The antibody Fv discussed here covers a mostly helical surface near the C-terminal end of the HSR domain of interferon-induced protein 75 from Mus caroli. The patch mixes three arginines with hydrophobic and uncharged polar side chains, and ends in a loop bearing a tyrosine. All structures and outcomes below are computed predictions, and none has been checked by experiment.

Target sequence: MFTLTKALEKALLQHFIYMKVNIAYAINKSFPFFETLRDNSFITERMYKESLEACQNLVPLSKVVHNILTSLEQTFQPSVLLTLFSQVNLREYPSLVAIFRSFRNVGY

Starting Fv: VH: QVQLQESGPGLVKPSQTLSLTCSFSGFSLSTEGEEVGWIRQPSGKGLEWLAHIDWEDNKIYNPSLKSRLTISKDTSKNQVSLKITSVTAADTAVYFCAREDPTSSAFESWGQGTLVTVSS VL: DIQMTQSTSSLSASVGDRVTITCRASQSVHHMLNWYQQKPGKAVKLLIYWQNDLQSGVPSRFSGSGSGTDYTLTISSLQQEDFATYFCQQQLLFPLTFGQGTKLEIK

Residues are numbered sequentially along each chain, without an antibody numbering scheme. Binder residues are marked VH or VL, and unmarked residues belong to the target.

In the starting model, VL CDR1 and CDR2 cover target residues from L82 to F100, while VH and VL CDR3 meet R101, R104, N105 and Y108. Each variant makes one substitution in the reference, meaning the best design so far, and is compared with it.

Q: VL H30, in CDR1, rests against target L82. Does VL H30N make the Fv a weaker binder in the model?

A: No, it is predicted to be a stronger one, and the variant becomes the reference. The asparagine still rests against L82. A smaller, neutral amide may fit this edge of the site more easily, but the unchanged contact does not explain the gain.

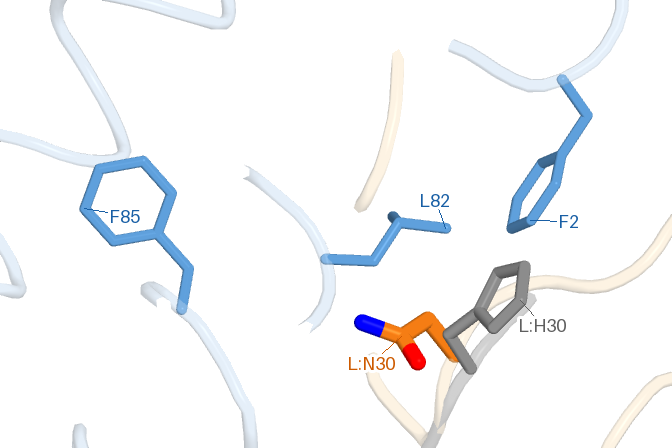
VL H30N near target F2, L82 and F85, with the old side chain in gray, the new one in orange and target residues in blue. In every panel, a dashed line is a polar contact in that particular model; only those that persist from model to model count as bonds in the text.

Q: VH D101, in CDR3, only grazes target R101. Would VH D101W be a gain or a loss for binding?

A: A predicted loss, so the reference stays. The tryptophan also just grazes R101. VL H31 gains contacts with S86 and Q87, but hydrogen bonds from VH S105 to R104 and from VL N52 to R91 disappear. The aspartate's charge may help near this basic surface even without close contact.

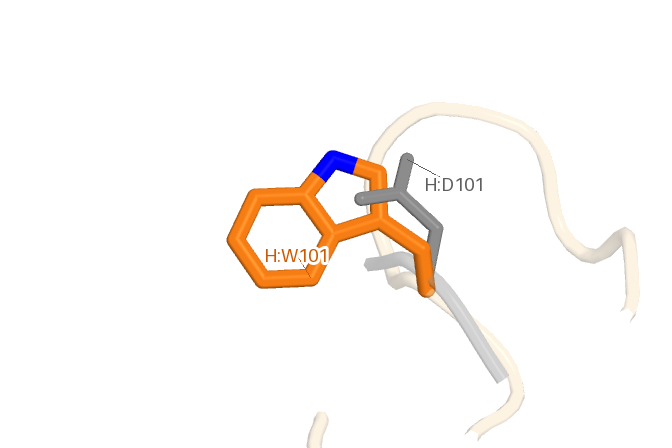
VH D101W, with no target residue near enough to be drawn.

Q: VL S28, in CDR1, has no consistent contact with the target. Is the VL S28L variant an improvement or a regression?

A: Neither; its predicted binding is on par with the reference, and it is not kept. The leucine brushes target M1, probably too lightly to bury much hydrophobic surface.

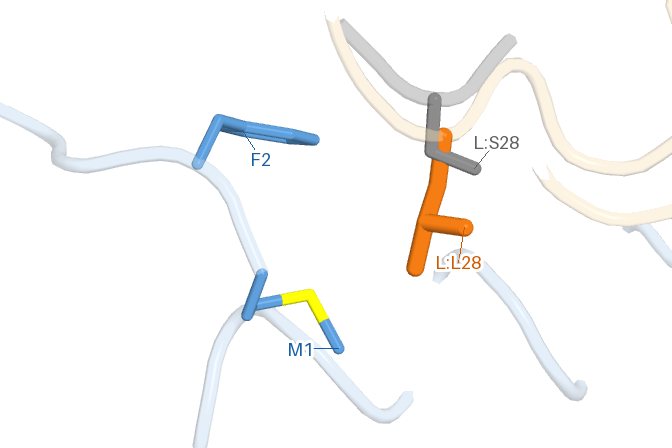
VL S28L with target M1 and F2.

Q: VH S105, in CDR3, lies against target R101 and hydrogen-bonds to R104. Is VH S105G harmful or helpful to the modelled complex?

A: Probably harmful, though with some doubt, and the serine stays. Glycine makes only faint contact with either arginine. Removing the hydroxyl and loosening the loop may cost more than VL CDR3 recovers through its rearranged contacts with R104.

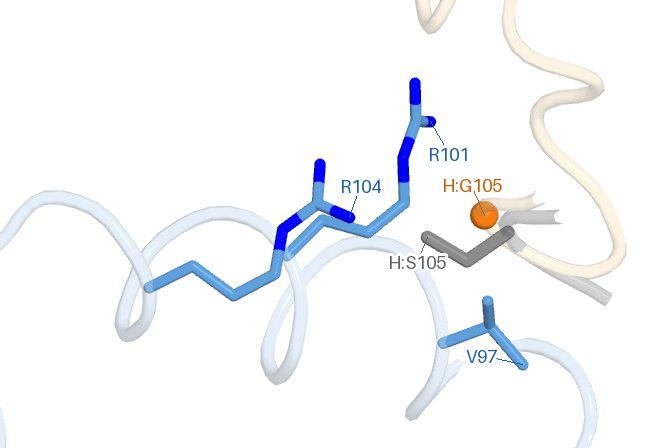
VH S105G with target V97, R101 and R104.

Q: VH E100, in CDR3, forms a salt bridge with target R104. After VH E100K, how well is the Fv expected to bind?

A: Far less well than before, and the substitution is dropped. The Fv can no longer be placed reliably on the target, so no new contacts can be assigned. A likely cause is repulsion between the lysine and the nearby target arginines.

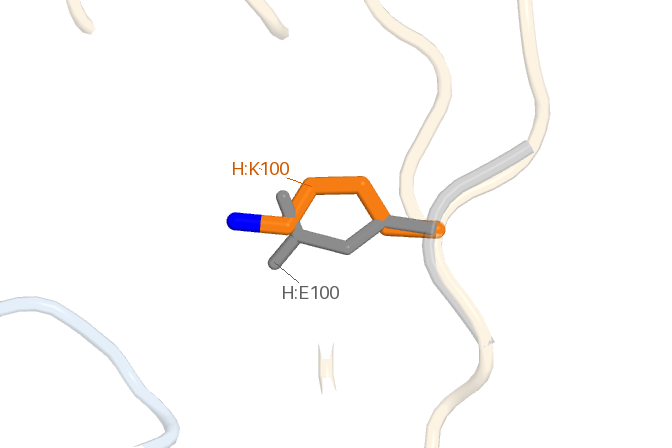
VH E100K, with the reference overlaid on the variant's pose and no target residue near enough to be drawn.

Q: VL Q27, in CDR1, lightly touches target F2. Does VL Q27L weaken predicted binding?

A: Yes, and the reference is unchanged. The leucine settles against F2, while across the interface VH E35 switches its salt bridge from R101 to R104 and VH S105 loses its packing against R101. A contact at the rim may come at the expense of the central arrangement.

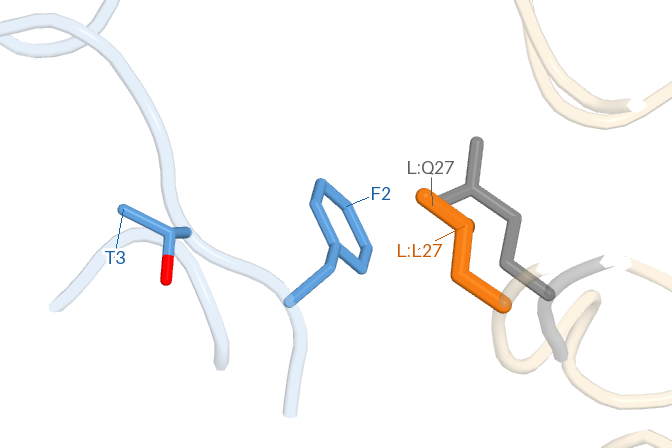
VL Q27L with target F2 and T3.

Q: VL D53, in CDR2, makes a salt bridge with target R91. Would VL D53W be a gain or a loss for binding?

A: A loss in the model, so the aspartate stays. The tryptophan lies against R91, and VH P63 and VL N30 lose their contacts with Y108 and L82, respectively. Aromatic rings can stack on arginine, but here that seems a poor exchange for a charge pair.

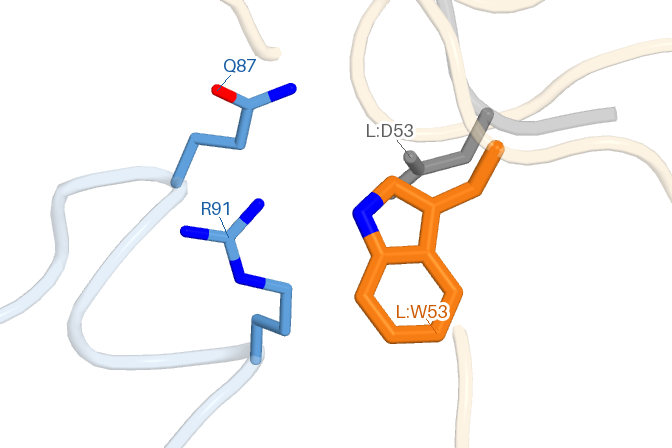
VL D53W with target Q87 and R91.

Q: VL Q51, in CDR2, just reaches target Q87. In terms of binding, is the VL Q51A variant an improvement or a regression?

A: Neither; it is predicted to match the reference and is not carried forward. The alanine has no lasting target contact. Although contacts shift elsewhere, the glutamine side chain appears to contribute little.

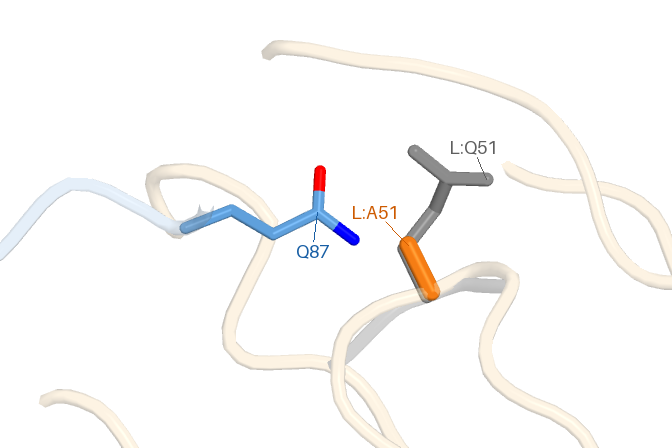
VL Q51A with target Q87.

Q: VH G33, in CDR1, hydrogen-bonds through its backbone to target R101. Is VH G33Y harmful or helpful to the complex?

A: Harmful, by prediction, and it is not kept. The tyrosine preserves the backbone bond and adds packing against A98, but VH S105 loses its hydrogen bond to R104. The ring may be too bulky for the space beside R101.

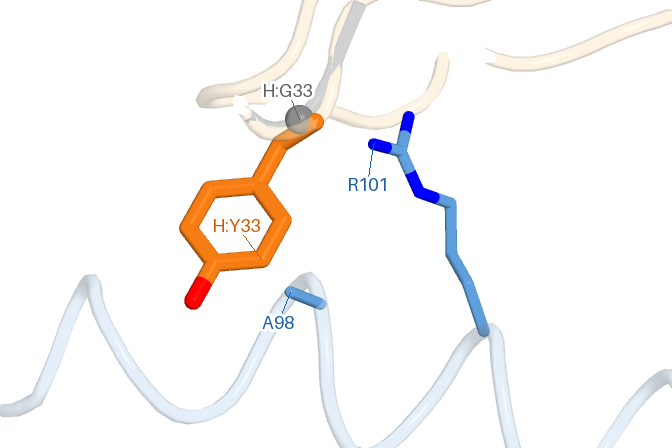
VH G33Y with target A98 and R101.

Q: The reference still has VH G33, with its backbone bond to target R101. After VH G33Q, how well is the Fv expected to bind?

A: About as well as before, so the reference stands. Like tyrosine, glutamine keeps the backbone bond, reaches A98 and comes with loss of the VH S105 bond to R104. Those shared changes cannot account for the different outcomes, but a slimmer, polar side chain may be easier to accommodate.

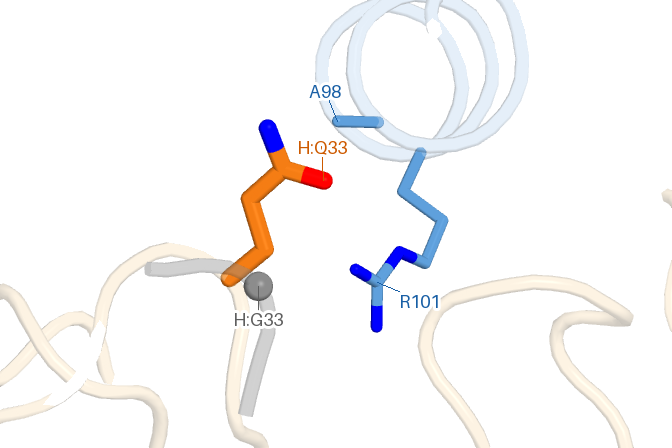
VH G33Q with target A98 and R101.

Q: VL N52, in CDR2, hydrogen-bonds to target Q87 and R91. Does VL N52D make the Fv a weaker binder?

A: No, predicted binding is essentially unchanged, and the asparagine stays. The aspartate keeps the bond to Q87 and forms a salt bridge with R91, while VH E35 loses its bridge to R101. These changes may cancel, and R91 already has an acidic partner in VL D53.

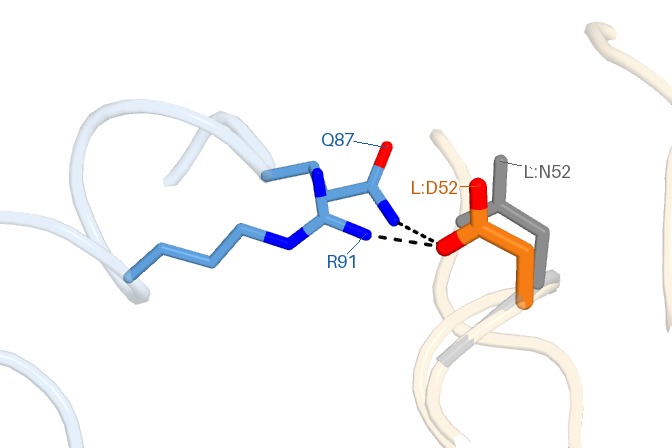
VL N52D with target Q87 and R91.

Q: VL L96, in CDR3, sits against target R104. Would VL L96Y be a gain or a loss for binding?

A: A computed loss, and the leucine is retained. The tyrosine both touches R104 and hydrogen-bonds to it. However, the VH S105 hydrogen bond moves from R104 to R101, and VH I60 loses contact with Y108. The larger ring may crowd the place where both chains meet R104.

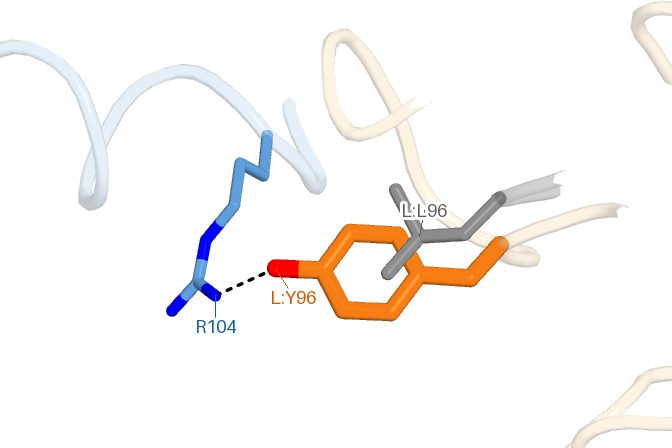
VL L96Y with target R104.

Q: VH G33 contacts the target through its backbone bond to R101 alone. Is the VH G33N variant an improvement or a regression over the reference?

A: A predicted improvement, and it becomes the reference, carrying VL H30N along. The asparagine keeps the backbone bond, and VL W50 loses its packing against Q87, so the contacts offer no clear explanation. A short polar side chain might steady the loop without crowding its neighbours.

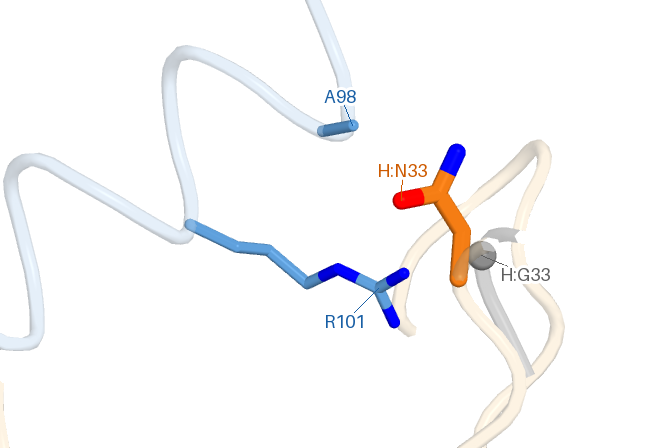
VH G33N with target A98 and R101.

Q: VH S105 leans on target R101 and hydrogen-bonds to R104. Is VH S105Y harmful or helpful to the complex?

A: Very harmful in the prediction, and the serine stays. The model finds no trustworthy binding arrangement from which to read contacts. Together with the probable loss for glycine, this suggests a tight space that suits a small hydroxyl side chain and cannot take a ring.

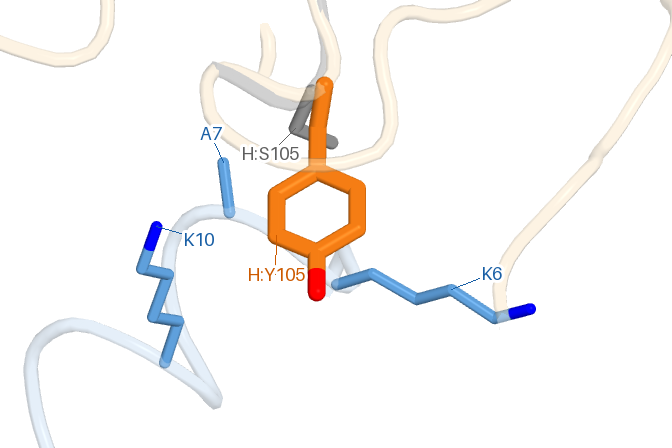
VH S105Y, with the reference overlaid on the variant's pose and target K6, A7 and K10 drawn.

Q: VL F94, in CDR3, lies against target R104, N105 and Y108, and its backbone hydrogen-bonds to Y108. After VL F94Y, how well is the Fv expected to bind?

A: Better than before, and this variant becomes the reference. The tyrosine keeps those contacts and adds hydrogen bonds to R104 and N105. The new bonds plausibly outweigh the accompanying loss of the salt bridge between VH E100 and R104.

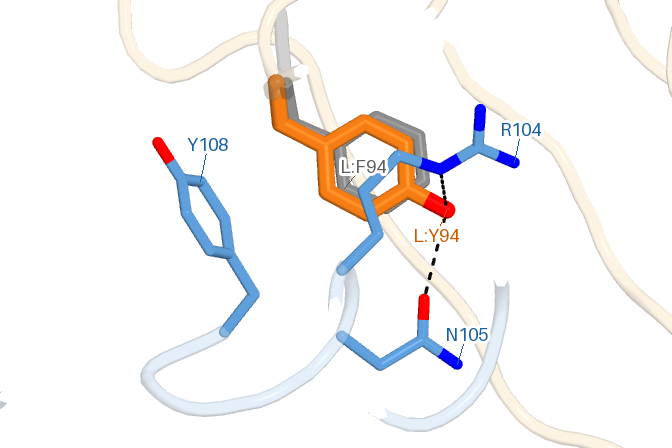
VL F94Y with target R104, N105 and Y108.

Q: VH N33 makes a backbone hydrogen bond to target R101. Does VH N33M make the Fv a weaker binder?

A: Yes, it is predicted to be much weaker, so the asparagine remains. Methionine keeps the backbone bond and presses against V97, A98 and R101. Meanwhile, R104 loses its hydrogen bonds with VH S105 and VL Y94, and VH I60 loses contact with N105. As with tyrosine here, a large, greasy side chain seems to gain local packing while disturbing the neighbouring interface.

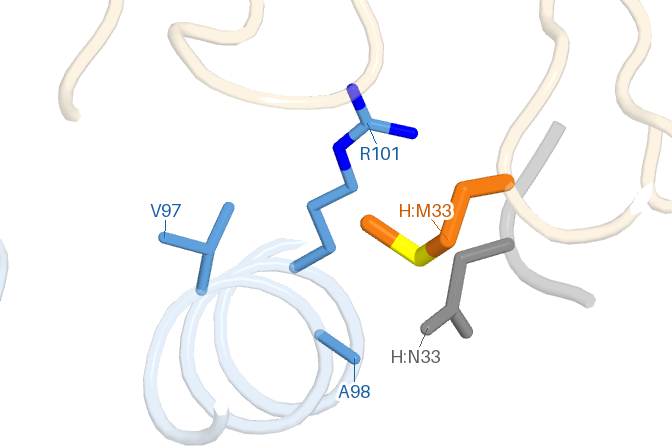
VH N33M with target V97, A98 and R101.

Q: In the current reference, VH E100 only skims target R101 and R104. Would VH E100R be a gain or a loss for binding?

A: A large predicted loss, and the glutamate stays. As with lysine, the position of the Fv on the target becomes uncertain. Because this reference already lacks the salt bridge, the likelier cause is the introduction of a long, positive side chain beside two arginines.

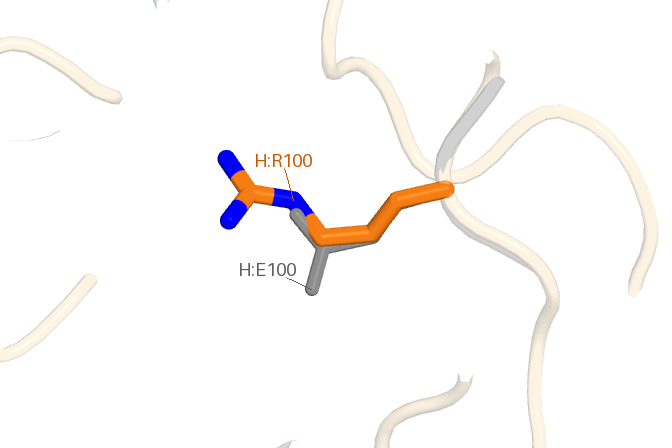
VH E100R, with the reference overlaid on the variant's pose and no target residue near enough to be drawn.

Q: VL Y94 contacts target R104, N105 and Y108, hydrogen-bonding to the first two and, through its backbone, to the third. Is the VL Y94L variant an improvement or a regression?

A: A slight predicted improvement, enough to make it the reference. Leucine keeps the packing against R104 and Y108 and the backbone bond, but gives up the other hydrogen bonds and the N105 contact. VH E100 regains its salt bridge to R104, while VH S105 loses its bond to that arginine. The restored bridge may tip the balance, and an aromatic ring appears unnecessary here.

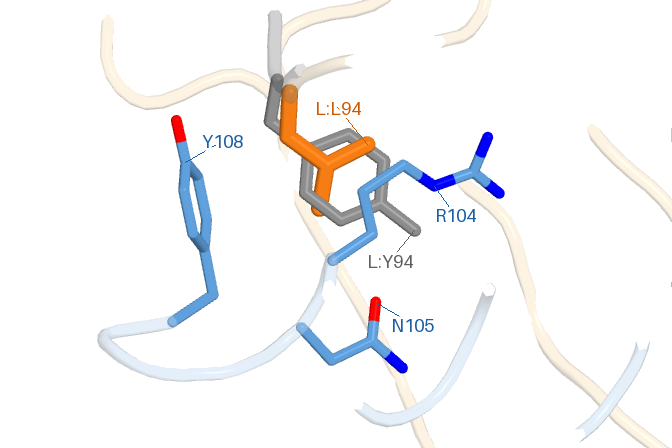
VL Y94L with target R104, N105 and Y108.

Q: VL H31, in CDR1, rests on target S86 and Q87 and hydrogen-bonds to the Q87 backbone. Is VL H31L harmful or helpful to the modelled complex?

A: Neither; it is roughly neutral, and the histidine stays. Leucine keeps only the packing against Q87, which VL M32 now touches as well. That added packing may offset the missing hydrogen bond.

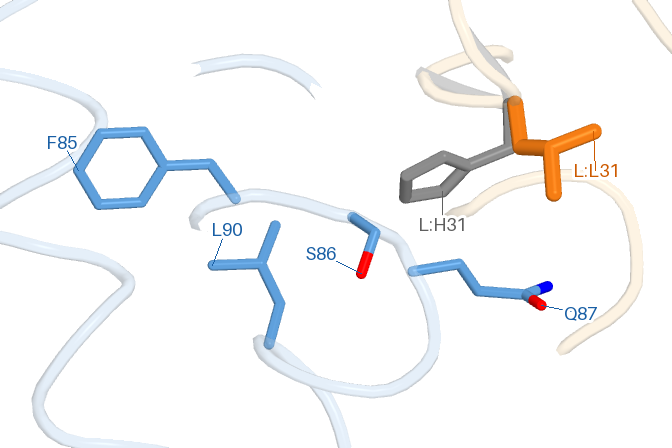
VL H31L with target F85, S86, Q87 and L90.

The best design overall is the VL Y94L variant. Relative to the start, it carries VH G33N, VL H30N and VL F94L, and it is predicted to bind far better, with a confidently modelled interface.

Final Fv: VH: QVQLQESGPGLVKPSQTLSLTCSFSGFSLSTENEEVGWIRQPSGKGLEWLAHIDWEDNKIYNPSLKSRLTISKDTSKNQVSLKITSVTAADTAVYFCAREDPTSSAFESWGQGTLVTVSS VL: DIQMTQSTSSLSASVGDRVTITCRASQSVNHMLNWYQQKPGKAVKLLIYWQNDLQSGVPSRFSGSGSGTDYTLTISSLQQEDFATYFCQQQLLLPLTFGQGTKLEIK

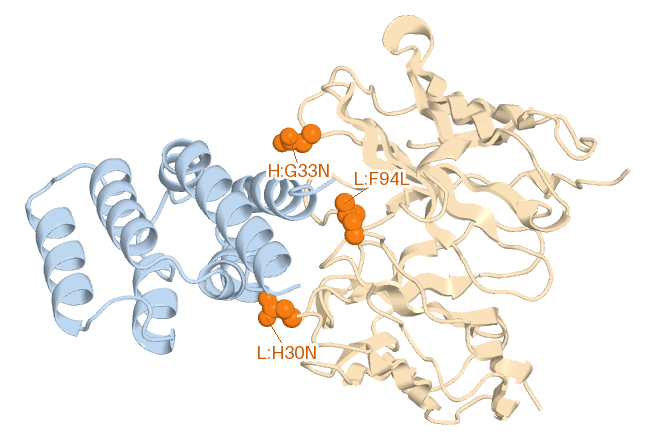
The whole final complex, with the target in pale blue, the binder in pale orange and side chains that differ from the start as orange spheres.

The predictions favor a binder that meets each of the three target arginines with an acid: VH E35 for R101, VH E100 for R104 and VL D53 for R91. Hydrophobic contacts surround these pairs. VL W50 and VL M32 together cover L90, V97 and F100, while VH I60 and VH P63 lie against Y108. These four positions and VH E35 are never varied, so their roles are inferred from the modelled contacts alone.

Compact polar side chains are favored at several close contacts, namely asparagine at VH 33 and VL 30 and serine at VH 105. VL 52 accepts either asparagine or aspartate against Q87 and R91. At VL 94, facing R104 and Y108, tyrosine is preferred to phenylalanine and leucine does slightly better still.

The predictions argue most strongly against positive charge at VH 100, a large ring at VH 105 and methionine at VH 33. They also disfavor tyrosine at VH 33 or VL 96, and tryptophan in place of the aspartates at VH 101 and VL 53. Reaching toward the target's N-terminus with leucine at VL 27 or VL 28 brings no predicted benefit. On this surface, an added contact is best judged by what it does to the whole network around the arginines.